A lysine on one of the target's helices stood out in this site: it lay at the edge of a hydrophobic patch, where acidic side chains from separate binder helices converged on it. The target was a DUF4367 domain-containing protein from Bacteroidales, and the binder was an 89-residue minibinder. Every structure and every effect on binding described here was computed, not measured.

Target sequence: MNMKNIICLISFILLGIGCQKQNPHNKIMFKCVIFPTGMNSETYLIKMFEYGQLEVSYGIKTSDSEDEYFNKIINKKKITLSEGDFKIIKVLNSKLSGLNSIQKDEVRKGGWEIFLMSNGKKYHFYYGEYSSTSLGLLIEQIIKISPIKLNLHSWS

Starting design: SDYNPAEDDVGDNPDMTPGERAEARQLRRDIRLFLKHLDGYPAVKGDVAELREEFKKMSRVEELQALEQQVYAVIRKAQDAKNAAEAAQ

Here is the predicted structure of the unmutated complex.
């Protein structure tokens, strides 16, 4: 009789995963919103799903926010990444967990702003920042594999 | 596939705790995956070869963390070279 062993219960409590009723095909690994600094209109919304799909929406938003609402959606595409591309994305994303959340500390007049939400943290920065870290490398990998071309002009 | 788990082995270094060995194994797995990904970028073929030679010599967490930073620089170089080639099309 081993039913007094609460080890299985402790393990299930610690994991808790099965009780949260997530829709598995909709589980998001990270979400990224990229928009021009200041008065934005063109906006890219990128969702990386846990099952290897990448969804990119392009459209018009009138707010500087990480929410998913567009005033107008112009284009939206979803692809399944190759195993190689997905593995690289997963590793880069996992390396973000060692970084603190980032808040933008100043307002610039040009360039592109990014909200990246991953691993319960939010990173708010300008495109081109943190370029030699897992954060900047992840952004560049997203640009490379995106089914909608991300036309992020470099501005100084 | 042709995966060889010995490639991620960090050995039985007596100066490493079991936790340090586990962390080193994960770092080696991540670095090996990055280097394999970089095989698709001709612009960094020489850089990757050099990184692989250093990678073979390393088993400790601190060494592997430093190597990972060098790998990030090479990934950036590969991405920049590809972006420049695509912009010329």
């Amino acid at each position: 009789m081993n039913m007094k062993n609460i080890i299985c219960l402790i393990s299930f409590i610690l994991l808790g995963i099965g009780c949260q009723k997530q829709n598995p095909h909709n589980k998001i690994m990270f979400k990224c919103v990229i928009f021009p600094t200041g008065m934005n209109s063109e906006t890219y919304l990128i969702k990386m799903f846990e099952y290897g799909q990448l969804e990119v929406s392009y459209g018009i938003k009138t707010s500087d926010s990480e929410d998913e609402y567009f005033n107008k959606i112009i284009n939206k595409k979803k692809i399944t990444l190759s195993e190689g591309d997905f593995k690289i994305i997963k590793v880069l994303n996992s390396k973000l967990s060692g970084l603190n959340s980032i808040q933008k500390d100043e307002v610039r007049k040009g360039g592109w702003e990014i909200f990246l939400m991953s691993n319960g943290k939010k990173y708010h920065f300008y495109y081109g920042e943190y370029s030699s870290t897992s954060l900047g490398l992840l952004i560049e990998q997203i640009i490379k594999i995106s089914p909608i071309k991300l036309n992020l002009h470099s501005w100084s | 596939s042709d995966y060889n788990p010995a490639e991620d082995d960090v050995g039985d270094n007596p100066d490493m705790t079991p936790g340090e060995r586990a962390e080193a194994r994960q770092l080696r797995r991540d670095i090996r995956l990055f280097l394999k990904h970089l095989d698709g970028y001709p612009a960094v073929k020489g850089d990757v070869a050099e990184l692989r030679e250093e990678f073979k010599k390393m088993s400790r967490v601190e060494e592997l963390q430093a190597l990972e930073q060098q790998v990030y620089a090479v990934i950036r170089k590969a991405q920049d070279a590809k972006n420049a080639a695509e912009a010329a099309q």

That lysine, K95, formed salt bridges with D30 on the binder's helix 1 and E68 on its helix 3. Helix 1 also laid D30, L33, F34 and H37 along the target's K87, I88, V91 and L92. Helix 3 set Y72, I75, R76 and Q79 against the target's S131, L137 and E140, while the binder's loop residue Y41 hydrogen-bonded to the target's K144. Each round made a substitution in the incumbent, the best design so far, and was judged against it.

Round 1 tested D30M in helix 1. Taken alone, this variant was predicted to bind far less tightly than the incumbent. The aspartate had rested against the target's V91 and paired with K95; with methionine, the binder could not be placed reliably. Methionine could suit a valine neighbour but offers a lysine no countercharge, so the missing salt bridge was a likely cause.

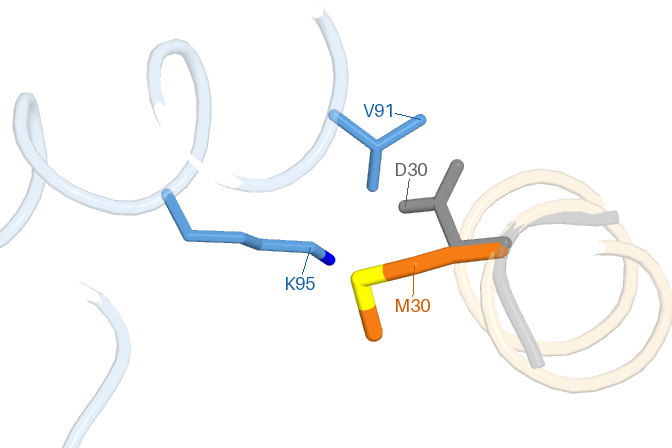
D30M near the target's V91 and K95, with the variant laid onto the earlier pose, the old side chain gray, the new one orange and target residues blue. Dashes in these pictures mark polar contacts in a single prediction; the text counts only contacts that most of the models share.

In round 2, as a result of E68D in helix 3, much of the predicted affinity was lost. The glutamate had formed a salt bridge with the target's K95, and the variant had no dependable pose. Aspartate keeps the charge but is one methylene shorter, which suggested that the acid also needed enough reach.

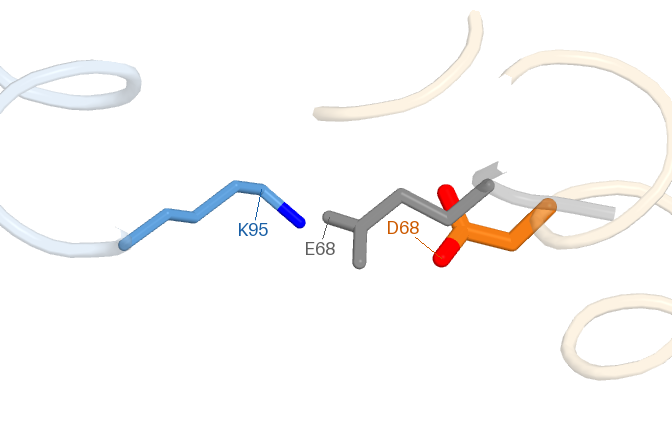
E68D beside the target's K95.

Following R76H in round 3, the target was expected to be bound worse than by the incumbent. This helix 3 arginine had touched S131 in a target loop, whereas the histidine variant's placement was uncertain. Shorter and mostly neutral, histidine may have been unable to span the same gap.

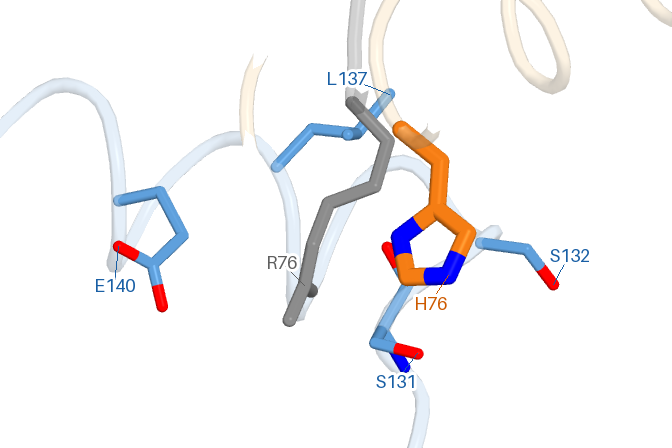
R76H with the target's S131, S132, L137 and E140.

Round 4 brought H37L to helix 1, and on its own this substitution was predicted to weaken binding greatly. Histidine had lain against the target's I88. Leucine might seem a natural partner for isoleucine, yet no credible complex emerged. Its branched side chain perhaps fitted the available space less well than the flat ring.

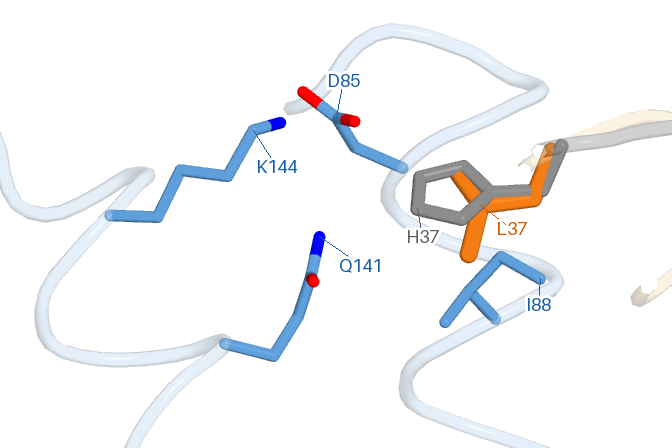
H37L laid onto the earlier pose, near the target's D85, I88, Q141 and K144.

As a result of D30A in round 5, computed affinity fell sharply. Alanine removed the carboxylate that had paired with the target's K95 and offered less surface to V91, and the binding mode became unclear. With both a long and a short nonpolar replacement faring badly, the charge seemed to be what mattered. The starting design remained the incumbent.

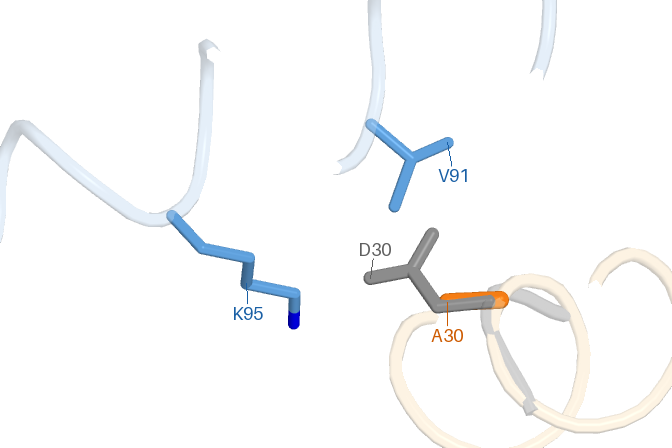
D30A laid onto the earlier pose, beside the target's V91 and K95.

Following H37G in round 6, the target was predicted to be bound far better. Where histidine had pressed on the target's I88, glycine only grazed G84 and I88. Its helix 1 neighbours gained contacts, however: L33 with the target's V91, K36 with K87, and L38 with I88. Removing the side chain probably let the helices settle closer, outweighing glycine's usual cost to helix stability. H37G was carried forward.

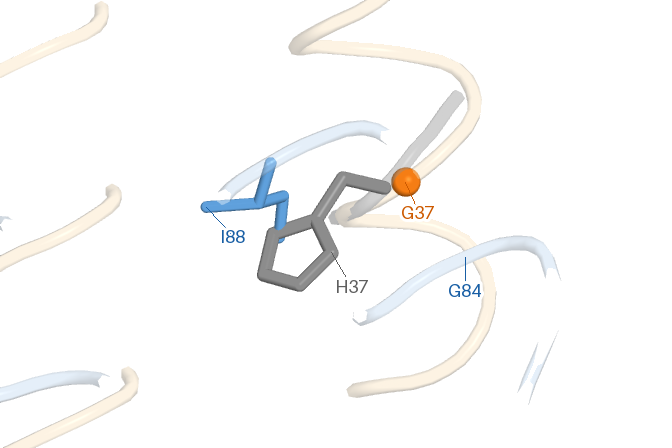
H37G by the target's G84 and I88, with the old binder laid onto the new pose.

Round 7 tried E86D near the end of helix 3. Taken alone, the variant was expected to bind about as tightly as the incumbent. Glutamate had only brushed the target's K144, and aspartate made no lasting contact, so there was apparently little to lose. The substitution was not kept.

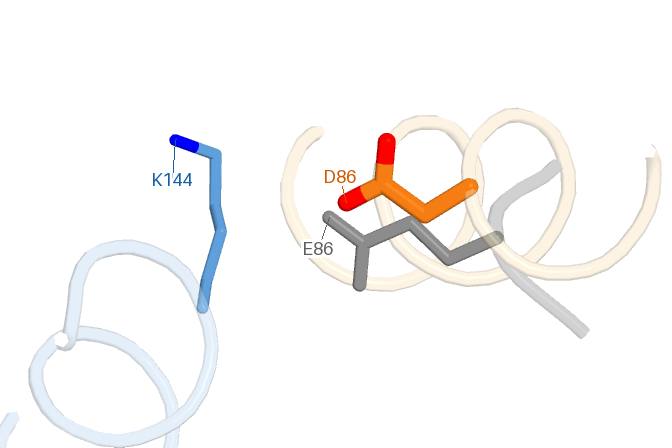
E86D with the target's K144.

In round 8, K36F in helix 1 resulted in a large loss of predicted affinity. The lysine had lain against the target's K87, whereas phenylalanine found no stable partner, although the binder's D30 gained packing against the target's K95. Lysines can touch through their flexible hydrocarbon stems while holding their charges apart, an arrangement that a rigid ring may have been unable to copy.

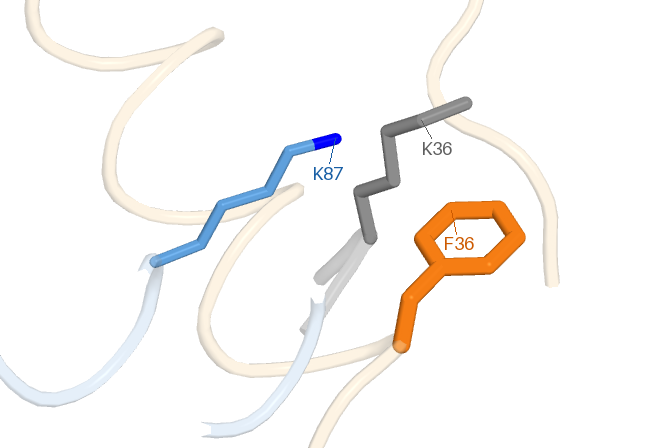
K36F with the target's K87.

After F34L in round 9, the target was expected to be bound better than by the incumbent. In helix 1, phenylalanine had been covering the target's V91 and L92; leucine covered I88 and V91 instead, and the binder's D2 gained a salt bridge with the target's K90. A smaller side chain that was still hydrophobic plausibly nested better in this aliphatic patch. F34L joined H37G in the incumbent.

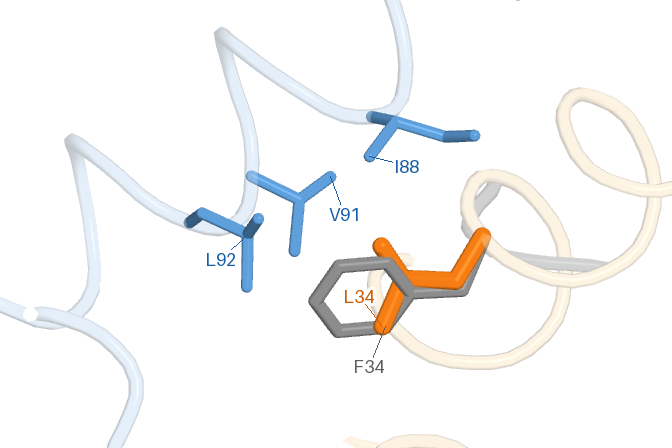
F34L against the target's I88, V91 and L92.

Round 10 tested L38Q, which by itself was predicted to make binding far weaker. This helix 1 leucine had sat against the target's I88, and with glutamine no trustworthy pose was found. A polar amide is costly to bury against hydrocarbon that offers no hydrogen bonds, which may account for the loss.

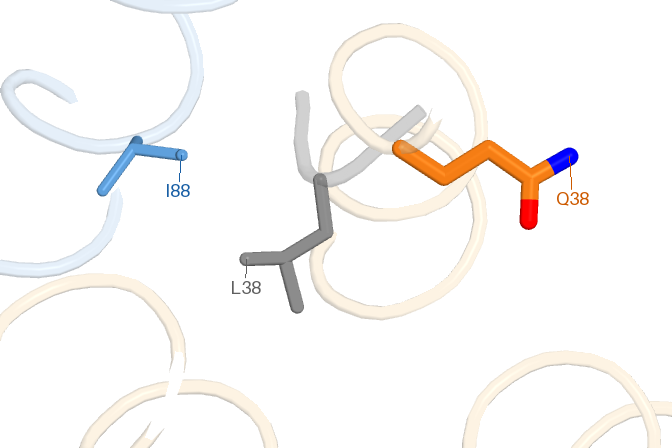
L38Q laid onto the earlier pose, beside the target's I88.

As a result of Y72W in round 11, modelled affinity dropped steeply. Either ring reached from helix 3 to the target's L137, but other contacts suffered. The binder's I75 left L137, its R76 lost a hydrogen bond to the backbone of the target's S131, and its D2 lost the bridge to K90. The bulkier indole may have propped helix 3 away from the surface.

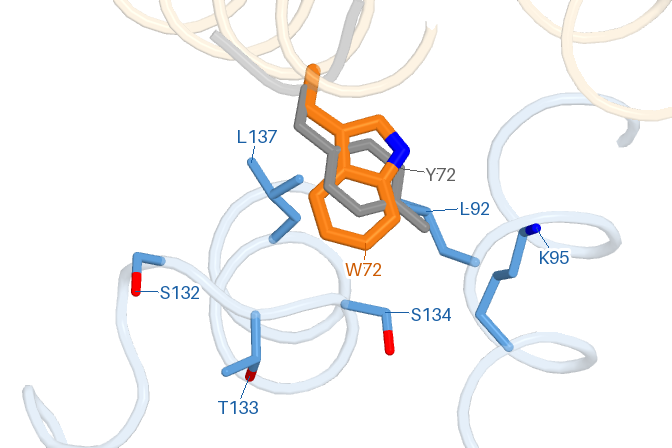
Y72W among the target's L92, K95, S132, T133, S134 and L137.

Following R76A in round 12, the target was predicted to be bound far worse. Arginine had hydrogen-bonded to the backbone of the target's S131 and leaned on L137; alanine held no steady contact, and the binder adopted a different pose. Together with the histidine result, this suggested that arginine's length and hydrogen-bonding tip helped position helix 3.

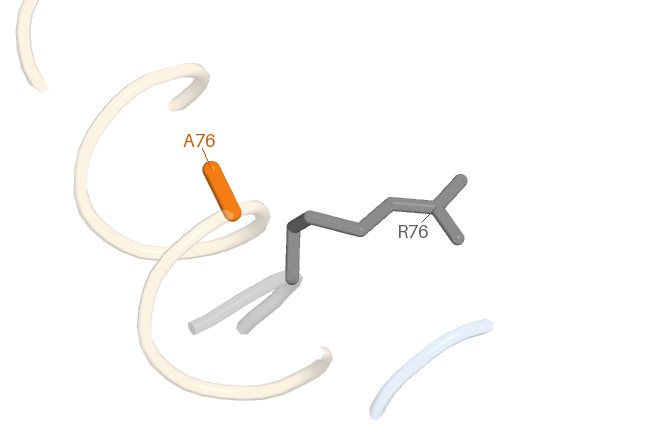
R76A with the old binder laid onto the new pose and no target residue close enough to draw.

Round 13 placed K82M in helix 3. Taken alone, the variant was expected to bind much less tightly than the incumbent. Lysine had lain along the target's K144 and donated a hydrogen bond to its backbone. Methionine cannot make that bond, but with no reliable pose for the variant, the contacts did not establish the cause.

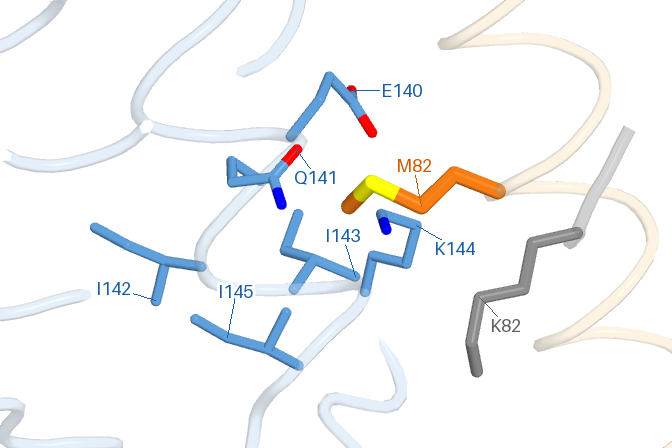
K82M laid onto the earlier pose, near target residues E140 through I145.

With K82E in round 14, predicted affinity was essentially neither gained nor lost. Glutamate still touched the target's K144 but lacked the backbone hydrogen bond, so neither that bond nor the positive charge appeared essential. The position may simply have preferred a charged side chain to a nonpolar one. The incumbent kept its lysine.

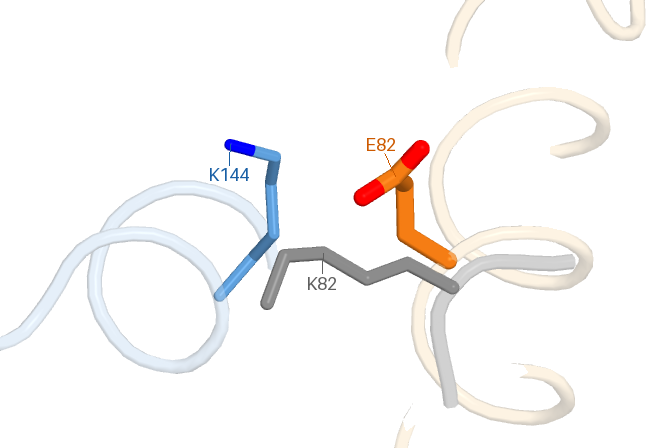
K82E beside the target's K144.

Following Q79R in round 15, the target was expected to be bound better. This helix 3 glutamine had hydrogen-bonded to the target's Q141 and the backbone of L137 while touching E140 and K144. Arginine instead lay along the target's Q141, K144 and I145 and formed a salt bridge with D85, so its reach and charge probably helped it engage both target helices.

Elsewhere, the binder's Q69 gained a hydrogen bond to the backbone of the target's S132, and its Y72 met the target's L92 and T133. In exchange, the binder gave up D2's bridge to K90, Y41's hydrogen bond to Q141 and K82's packing against K144. Q79R was carried forward.

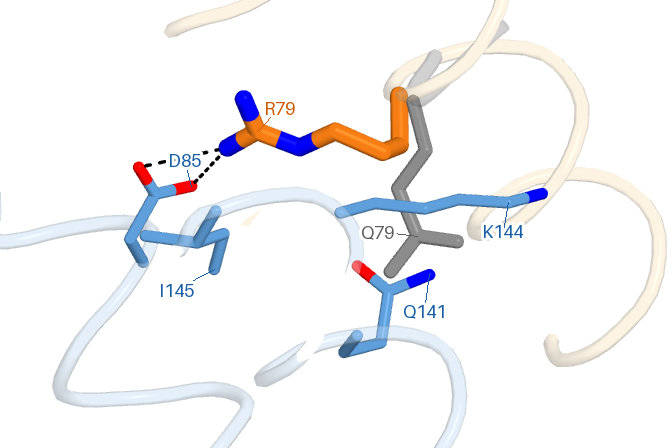
Q79R among the target's D85, Q141, K144 and I145, with the old binder laid onto the new pose.

Round 16 tried L38V, and this variant was predicted to bind about as tightly as the incumbent. The shorter valine only skimmed the target's I88, where leucine had made firm contact, but the binder's L34 now reached the target's L92, perhaps compensating. Unlike glutamine, valine kept the surface nonpolar. The incumbent retained L38.

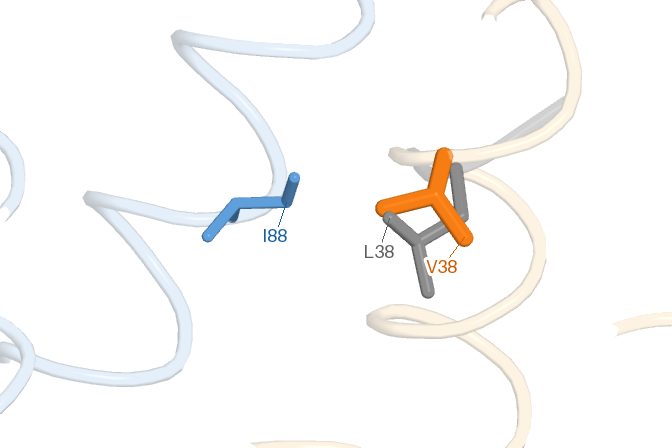
L38V beside the target's I88.

As a result of G37P in round 17, a great deal of computed affinity was lost. Glycine had sat lightly against the target's G84, K87 and I88, and the proline variant could not be placed with confidence. Proline adds bulk and lacks the backbone amide hydrogen that a helix relies on, so it may have both crowded the interface and bent helix 1.

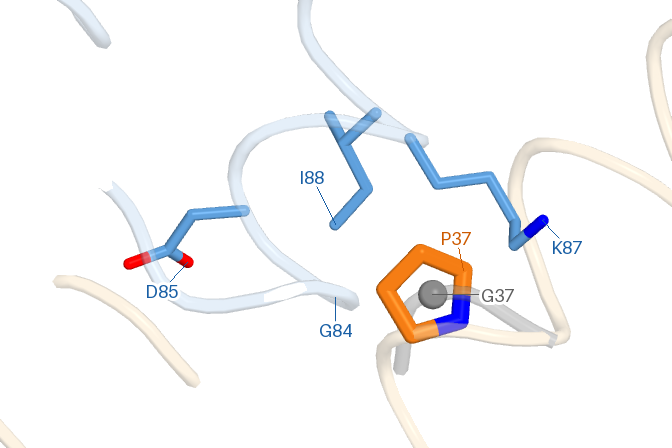
G37P laid onto the earlier pose, near the target's G84, D85, K87 and I88.

Following R79L in round 18, the target was predicted to be bound worse than by the incumbent. Leucine touched the target's E140, Q141 and K144 but lost arginine's contact with I145 and salt bridge with D85. The binder's Y41 regained its hydrogen bond to Q141, while its Q69 lost the bond to S132, and its D30 and Y72 no longer packed against the target's K95 and T133, respectively. Hydrophobic contact seemed an incomplete replacement for the charge pair, and arginine stayed.

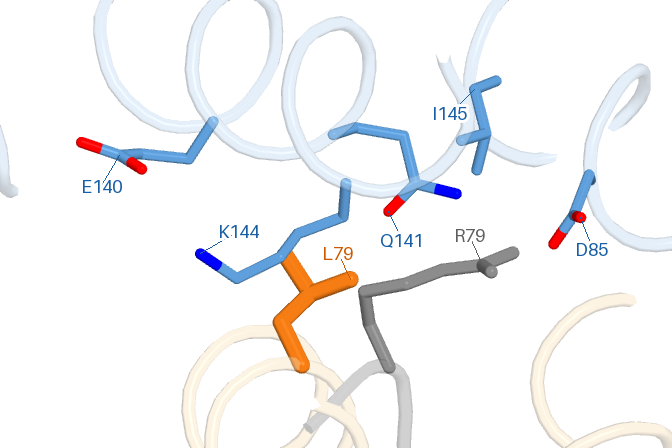
R79L with the target's D85, E140, Q141, K144 and I145.

The best design overall was F34L+H37G+Q79R, the incumbent since round 15. It had a confidently modelled interface and was predicted to bind far better than the starting design.

Final design: SDYNPAEDDVGDNPDMTPGERAEARQLRRDIRLLLKGLDGYPAVKGDVAELREEFKKMSRVEELQALEQQVYAVIRKARDAKNAAEAAQ

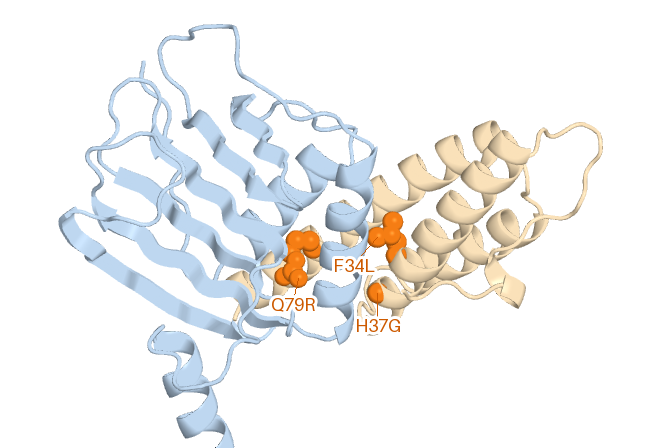
The whole final complex, with the target pale blue, the binder pale orange and the side chains changed by F34L+H37G+Q79R as orange spheres.

The predictions favoured a binder that met the target's K95 with acids, an aspartate at position 30 and a full-length glutamate at 68. Along the target's I88 and V91, they favoured a close-fitting aliphatic face, with leucine at binder position 34, leucine or valine at 38, and glycine at 37, apparently to make room. A flexible lysine at 36 suited the target's K87. On helix 3, tyrosine at 72 and the unchanged I75 covered the target's L137, arginine at 76 reached the target's S131 backbone and E140, and arginine at 79 paired with the target's D85. Binder position 82 accepted either charge, and 86 either acid.

The changes to avoid, by the same predictions, were removing the charge at 30, shortening the side chain at 68 or 76, placing leucine or proline at 37, making 38 polar, introducing phenylalanine at 36 or tryptophan at 72, and putting a nonpolar side chain at 79 or 82. Added hydrophobic bulk was repeatedly disfavoured; in the models, this target preferred compact nonpolar residues over its central patch and well-placed charges around the rim.